# A nanobody against a Clostridium ArpU-family regulator

## The starting design

The starting design was a 112-residue nanobody directed at an ArpU-family phage transcriptional regulator from Clostridium.

Target sequence: MDYIREATEYLKSYSYLKGEEKELEEKIQEIEEELLNVKEIHYSDMPTGSNRNRPDDELVNTIFRLDKCKNKLDSMREDMKKIVLSLNKLPPYERDVLTYYYIDGIRDFSLYEKLRCSERKFYSDKAKIIRKFAIQLFGIEVIY

Starting nanobody: EVQLVESGGGLVQAGGSLRLSCVASGIDFGIFAMAWYRQPPGNERDWVATIGFSGPSYADSVKGRFTVSRDNAKNTLYLQMNSLEPEDTATYYCWDNRRKIWGQGTLVTVSS

Backbone model:
């Protein structure tokens, strides 16, 4: 198993997860509004006793969709929290190396200016830092 | 299609202030890194400021005088430039780091 590659992909995913979080929050709000409309229709329509399941099927489906979205949102937030907590265990320089390169995707000369380092030093440091981050993220010391 | 449009440039006296804006059309900034660069007359494009995951960062030449910010609801990146100096004279460009696209630029001229 390549823990370095997995840690790198986990870092890269942060920006994507944060974008998806916003979209999912909007979708949850839309479903919650839909749920209110379904409940309003259900209360205002007095069915004959023989047809109970039709109105309840729409309500149950809406609740199910809402629960799926909320569970996905919770899972995404836990992933993002784990990334941030592991980054925060690094000194500021090391954290900036990983975040500028893997989260922000910066590749031009401004990277070295921001970090006050040479290109050679940057790549040497990054190789060591991603290993430290992988250990922090996966708890390899405990597993090993 | 996808465009970044800078505005707010102009002529200002040394010690003055300007606020640049960069509005995206056809795209959503989201949370991705955005930056300001500048190209002084006859020179290469220099980095000015970035706003990304760790918040804002600045070139030494503008630190303490310039502030980068963004308003994702308006899909707009800002550069507040205070205590302007003649050396700040340049065309200022907005940069979308994820999509690797430049804006068209807005000229800032600082007179002594």
């Amino acid at each position: 198993m390549d823990y370095i590659r997995e840690a790198t992909e986990y870092l890269k995913s942060y920006s994507y997860l944060k974008g998806e979080e916003k979209e999912l929050e909007e979708k949850i709000q839309e479903i919650e509004e839909e749920l209110l409309n379904v409940k309003e229709i259900h209360y205002s329509d007095m069915p004959t006793g023989s047809n109970r399941n039709r109105p309840d099927d729409e309500l149950v489906n809406t609740i199910f969709r809402l629960d799926k979205c909320k569970n996905k949102l919770d899972s995404m937030r836990e992933d993002m929290k784990k990334i941030v907590l592991s980054l925060n265990k690094l000194p500021p320089y090391e954290r900036d190396v990983l975040t500028y390169y893997y989260i922000d995707g910066i590749r031009d000369f401004s990277l070295y200016e921001k970090l006050r380092c040479s290109e050679r030093k940057f790549y040497s440091d990054k190789a060591k830092i991603i290993r430290k981050f992988a250990i922090q993220l996966f708890g390899i010391e405990v597993i090993y | 299609e996808v465009q970044l449009v800078e505005s707010g440039g102009g002529l200002v006296q040394a010690g003055g202030s300007l606020r640049l804006s960069c509005v995206a059309s056809g795209i959503d900034f989201g949370i991705f890194a955005m930056a300001w660069y500048r190209q002084p007359p006859g020179n290469e494009r220099d980095w000015v400021a970035t706003i990304g995951f760790s918040g804002p960062s600045y070139a030494d030449s503008v630190k303490g005088r310039f502030t980068v910010s963004r308003d994702n609801a308006k899909n707009t990146l800002y550069l507040q430039m205070n205590s302007l100096e003649p050396e700040d004279t340049a065309t200022y460009y907005c940069w979308d780091n994820r999509r690797k696209i430049w804006g068209q630029g807005t000229l800032v001229t600082v007179s002594s």

All structures and binding outcomes here were computed, and none was measured. Numbering is sequential along each chain, rather than by an antibody scheme.

The nanobody sat on a largely helical surface. CDR1 lay against the target's Ser15 and Lys18, CDR2 reached a patch around Ile103, and CDR3 met the loop containing Gly105 and Ile106. The framework contacted target residues from Asp108 to Arg116. Each trial was made on, and compared with, the best design so far, called the template.

## CDR2 and the neighbouring loops

Trial 1 was I31P+S57Y. The binder's Ile31 had rested on the target's Ser15 and Lys18, while Ser57 grazed Tyr100 and Lys114. With both in place, the binder appeared to fall far below the template in predicted binding. No reliable pose emerged; proline's rigidity or tyrosine's bulk could have been responsible.

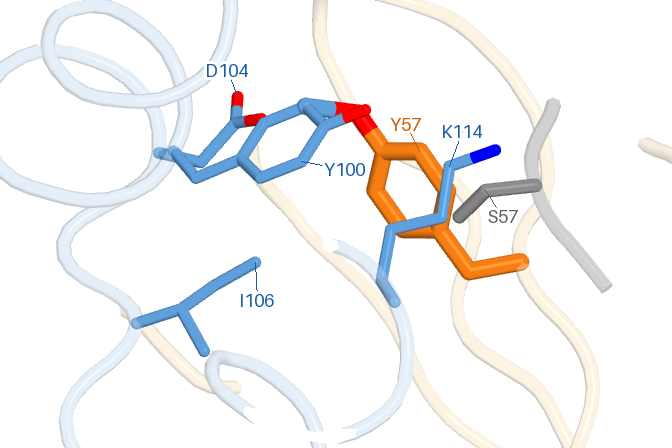
S57Y near target Tyr100, Asp104, Ile106 and Lys114, with the old side chain gray, the new one orange and target residues blue. Only one of the repeated predictions is pictured each time, with dashes for its possible hydrogen bonds; the description keeps to bonds found in a majority of the models.

Trial 2, G52R, replaced a glycine that only brushed the target's Asp104. Carrying it, the modelled complex appeared less stable than the template's, and its pose was uncertain. Arginine might pair with aspartate, but probably lacked room here.

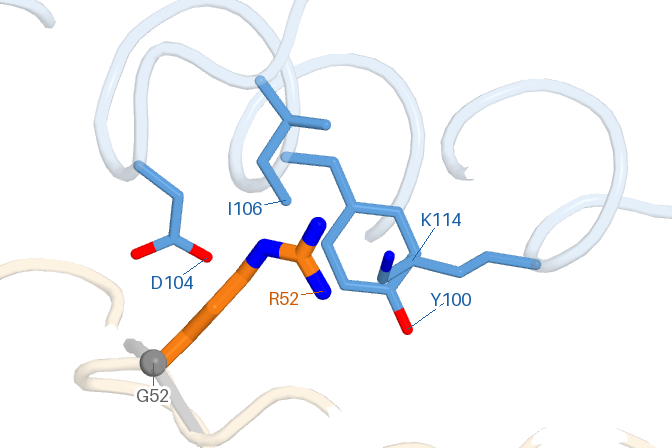
G52R laid onto the earlier design's pose, near target Tyr100, Asp104, Ile106 and Lys114.

Trial 3, G52A+S57P, altered the same light contacts with the target's Asp104, Tyr100 and Lys114. Predicted affinity turned out far lower, with no dependable placement. Both replacements restrict the backbone, so either might have distorted CDR2.

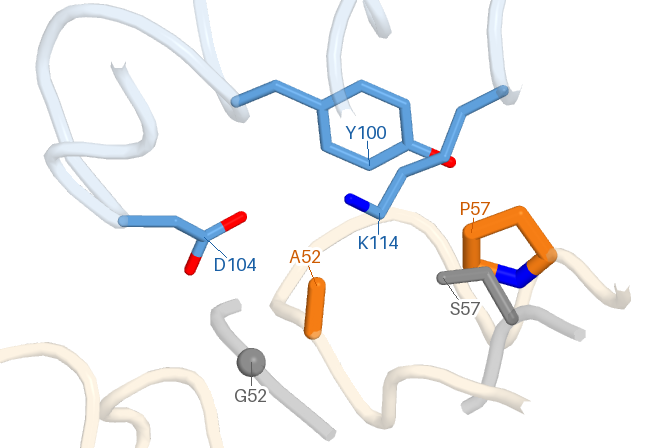
G52A+S57P beside target Tyr100, Asp104 and Lys114.

Trial 4 was S54A+N97Y. The binder's Ser54 had hydrogen-bonded to the target's Thr99, and Asn97 had bonded to the backbone of Asp104 and Gly105 while touching Ile106. Against the template, the pair was predicted to make a much poorer binder. The pose was unresolved, so losing those bonds was only a possible explanation.

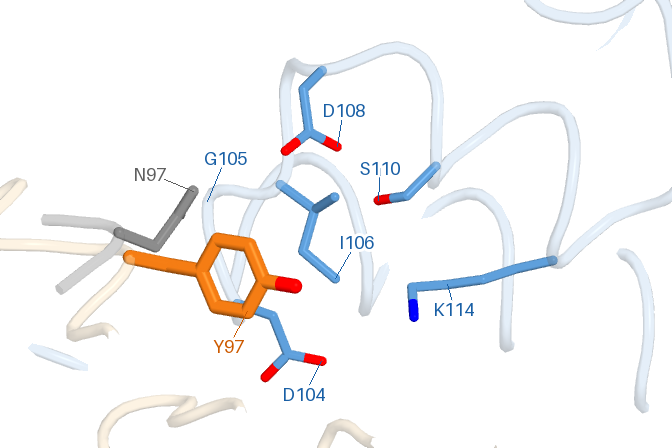
N97Y near target Asp104, Gly105, Ile106 and Asp108.

## The aromatic positions and CDR3

Trial 5, F32Y, added a hydroxyl to a CDR1 ring lying against the target's Ser15. After it, the binder was expected to bind more tightly, and Tyr32 entered the template. The ring still met Ser15, so the contacts did not explain the gain, although a hydroxyl may suit this polar surface.

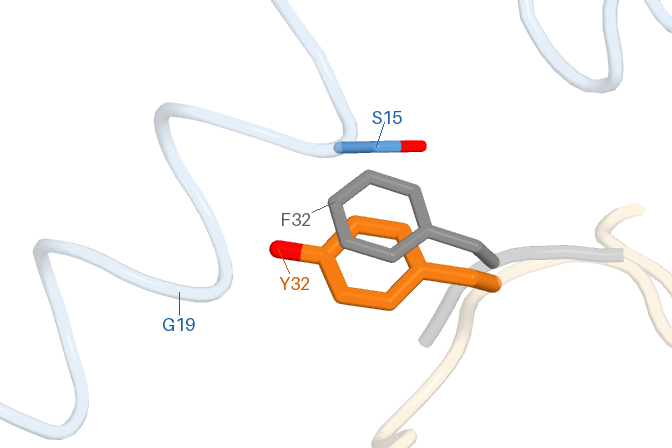
F32Y beside target Ser15 and Gly19.

Trial 6 tested N97Y alone, replacing the asparagine bonded to the target's backbone at Asp104 and Gly105. With it in place, the binder appeared to roughly match the template in predicted binding, and it was not kept. Tyr97 lay against Ile106, apparently trading hydrogen bonds for hydrophobic contact of similar value.

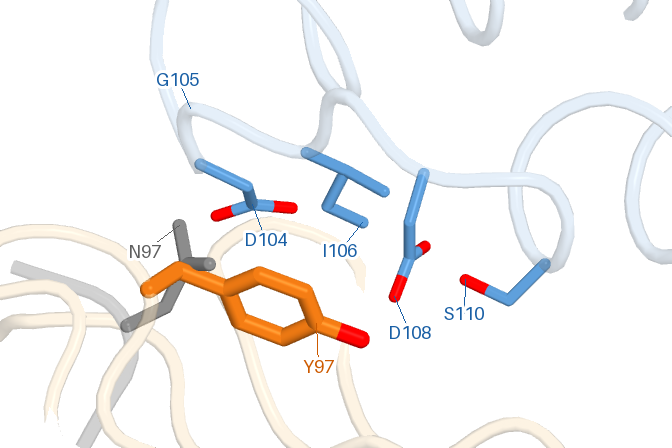
N97Y beside target Asp104, Gly105 and Ile106.

Trial 7 was F53M. The binder's Phe53 had nestled among the target's Tyr14, Leu87, Thr99 and Ile103, with a backbone hydrogen bond to Asp104. Carrying methionine, the modelled complex appeared far less stable and had no trustworthy pose. Hydrophobicity alone seemed insufficient; the patch probably favored a broad, rigid ring.

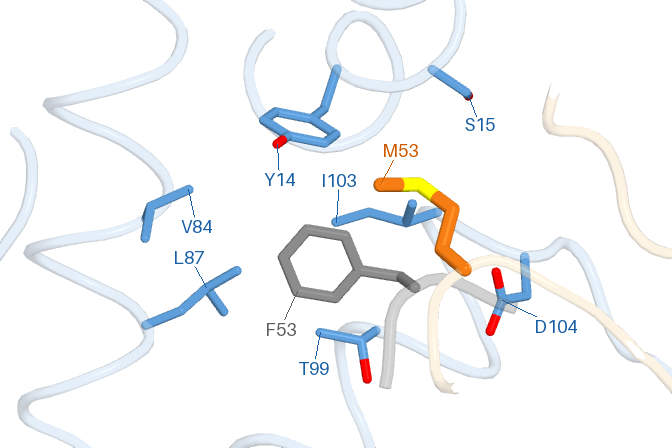
F53M among target Tyr14, Leu87, Thr99 and Ile103.

Trial 8, S57T+N97Y, replaced the serine skimming the target's Tyr100 and Lys114 and the asparagine bonded to Asp104 and Gly105. Predicted affinity turned out higher, and both replacements joined the template. Thr57 settled against Lys114, and Tyr97 against Ile106. Since N97Y alone had been neutral, the gain pointed to threonine, at least alongside Tyr97. Its extra methyl may have met the lysine's aliphatic stem.

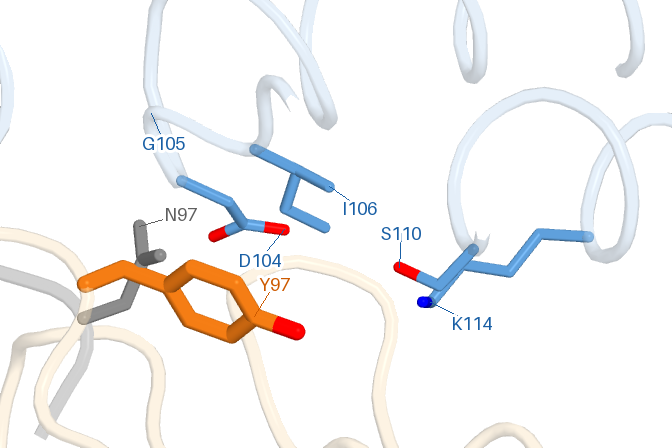
N97Y with target Asp104, Gly105, Ile106 and Lys114.

Trial 9, F53D, exchanged the ring contacting the target's Tyr14, Leu87, Thr99 and Ile103 for a carboxylate. Against the template, it was predicted to leave a far poorer binder, with no credible pose. A short, charged side chain would cover little of this mostly hydrophobic patch and might be repelled by the target's Asp104.

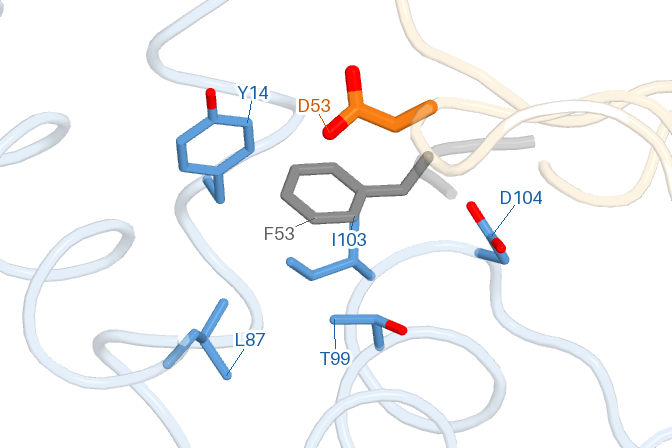
F53D laid onto the earlier design's pose, among target Tyr14, Leu87, Thr99, Ile103 and Asp104.

Trial 10, I31Y, replaced an isoleucine that by then rested only on the target's Lys18. After it, the binder was expected to bind more tightly, and Tyr31 was carried forward. It contacted Lys18 and Gly19 and made a backbone hydrogen bond to Ser15. Glycine leaves a helix surface open, which plausibly let the ring lie close.

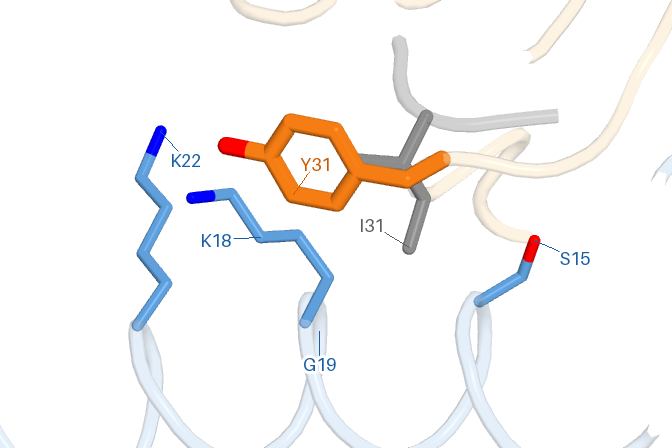
I31Y beside target Ser15, Lys18, Gly19 and Lys22.

## The turn of CDR2

Trial 11, S54G, removed a side chain that now only skirted the target's Asp96 and Thr99. With glycine in place, the binder appeared about equal to the template in predicted binding, and Ser54 stayed. Gly54 made no lasting contact, and the binder's Trp47 lost touch with the target's Glu113. Serine evidently contributed little here. With N97Y also neutral alone, trial 4 remained unexplained, though it had used alanine and an earlier template.

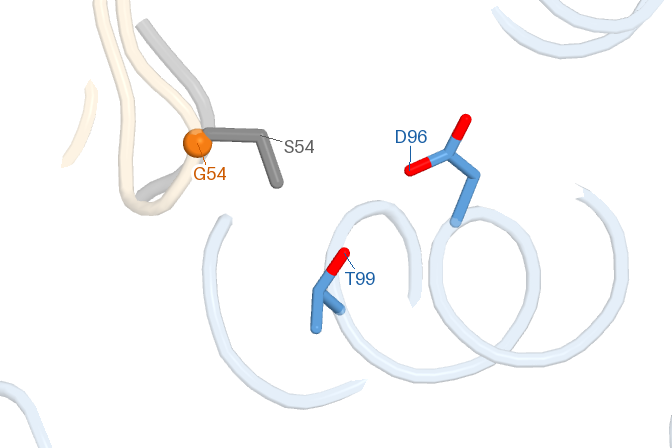
S54G near target Asp96 and Thr99.

Trial 12, G52T+S54N, enlarged two residues in slight contact with the target, the first with Asp104 and the second with Asp96 and Thr99. Carrying both, the modelled complex appeared less stable. Thr52 pressed against Tyr100 and Asp104, and Asn54 hydrogen-bonded to Asp96 and Thr99, but the binder's Thr57 lost Lys114. The added contacts may have come at the cost of shifting the loop.

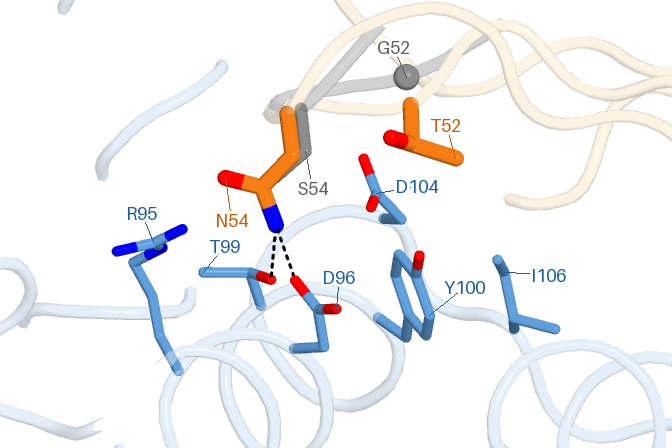
G52T+S54N near target Asp96, Thr99, Tyr100 and Asp104.

## The Ser15 helix and the Lys114 side

Trial 13 was Y31K+Y97G. The binder's Tyr31 had engaged the target's Ser15, Lys18 and Gly19, while Tyr97 covered Gly105 and Ile106. Predicted affinity turned out much lower, and no convincing pose was found. Two rings were lost together, and lysine may also have repelled the target's Lys18.

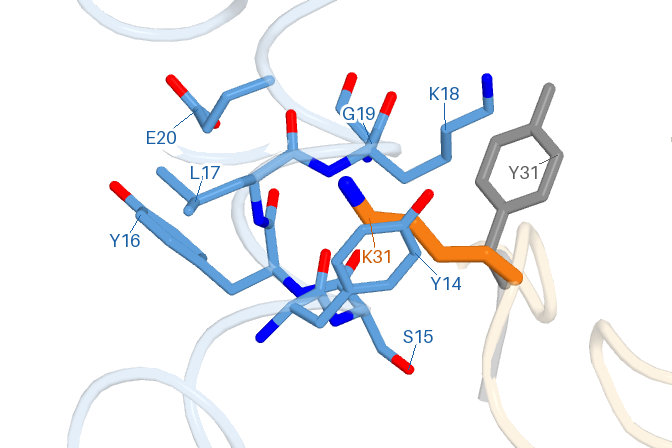
Y31K laid onto the earlier design's pose, near target Ser15, Lys18 and Gly19.

Trial 14, Y31A, removed only the ring beside the target's Ser15, Lys18 and Gly19. Against the template, it was predicted to give a poorer binder. Ala31 still touched Ser15 and Lys18, but lacked the Gly19 contact and the backbone hydrogen bond. Like isoleucine, it seemed to cover the helix less well than tyrosine.

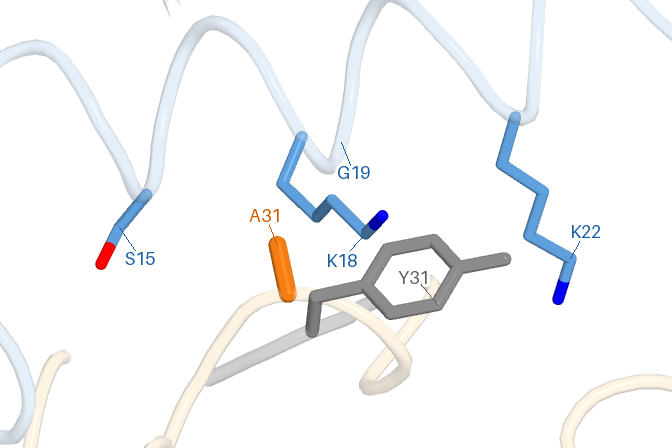
Y31A beside target Ser15, Lys18, Gly19 and Lys22.

Trial 15, T57Y, replaced the threonine resting on the target's Lys114. After it, the binder was expected to bind far more loosely. Tyr57 reached Tyr100, Ile106 and Lys114, but the binder's Trp47 lost its own contact with Lys114. The larger ring probably disturbed the framework's fit, which could also have contributed in trial 1.

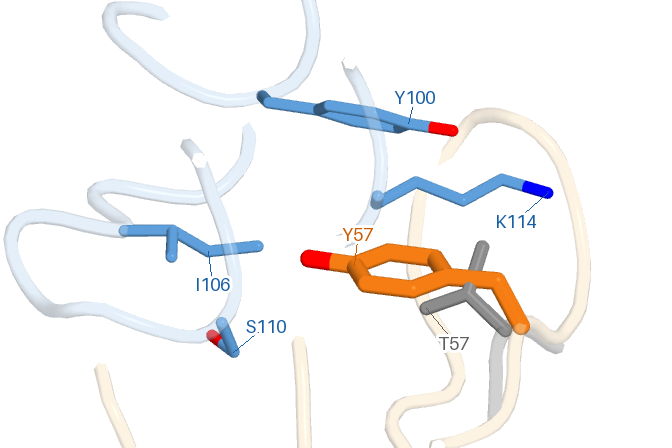
T57Y among target Tyr100, Ile106, Ser110 and Lys114.

Trial 16, Y31Q+F53N, substituted amides for the binder's rings on the target's Ser15 helix and Ile103 patch. With both in place, the binder appeared to trail the template by far in predicted binding, and its position was unclear. Their effects could not be separated, though the result agreed with earlier losses on removing either ring.

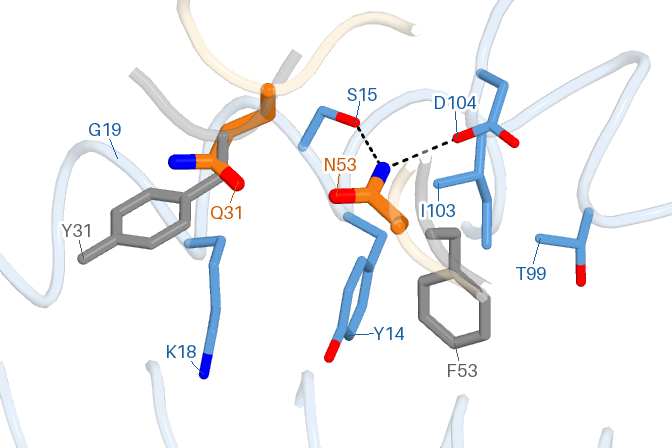
Y31Q+F53N near target Tyr14, Ser15, Lys18, Thr99 and Ile103.

Trial 17, Y31N+Y32N, replaced both CDR1 tyrosines, which together contacted the target's Ser15, Lys18 and Gly19. Carrying the pair, the modelled complex appeared less stable. Asn31 retained only Lys18, and Asn32 had no consistent partner. The binder's Lys63 no longer sat near the target's like-charged Arg116, but any relief was apparently outweighed by reduced helix coverage.

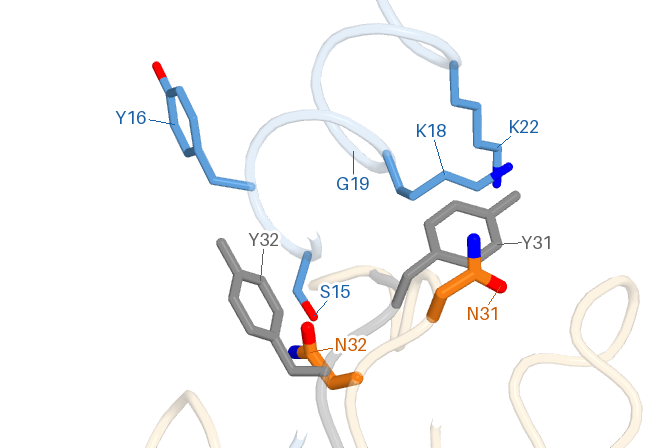
Y31N+Y32N near target Ser15, Lys18 and Gly19.

## The interface as a whole

The best design came from trial 10 and carried I31Y+F32Y+S57T+N97Y. It was predicted to bind far better than the starting nanobody, with moderate confidence in the modelled interface.

Final sequence: EVQLVESGGGLVQAGGSLRLSCVASGIDFGYYAMAWYRQPPGNERDWVATIGFSGPTYADSVKGRFTVSRDNAKNTLYLQMNSLEPEDTATYYCWDYRRKIWGQGTLVTVSS

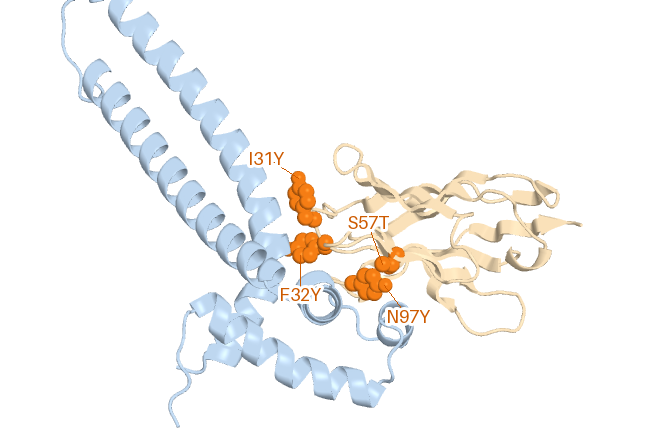
The final complex, with the target pale blue, the binder pale orange and side chains that differ from the start as orange spheres.

The predictions favored phenylalanine at binder position 53, on the target's Tyr14, Leu87, Thr99 and Ile103, and tyrosines at 31 and 32, along the Ser15 helix. Position 57 suited a compact threonine against Lys114. Position 97 accepted either asparagine's hydrogen bonds or tyrosine's packing on the target's Gly105–Ile106 loop, while Ser54 mattered little in the later template.

Several binder contacts persisted without being tested: Ala33 with the target's Asp104, Tyr37 hydrogen-bonded to Asp108, Trp47 against Ser110, Glu113 and Lys114, Thr50 bonded to Lys114, and Asp60 in a salt bridge with Arg116. The binder's Lys63 also remained close to that arginine, a possible source of repulsion.

The predictions disfavored removing the ring at binder position 31 or 53 and putting tyrosine at 57. Every variant that replaced Gly52 also fared worse, although only arginine was tested alone. Added contacts were not enough in themselves: both CDR2 variants that gained contacts while displacing a neighbour from the target's Lys114 were predicted to bind more weakly.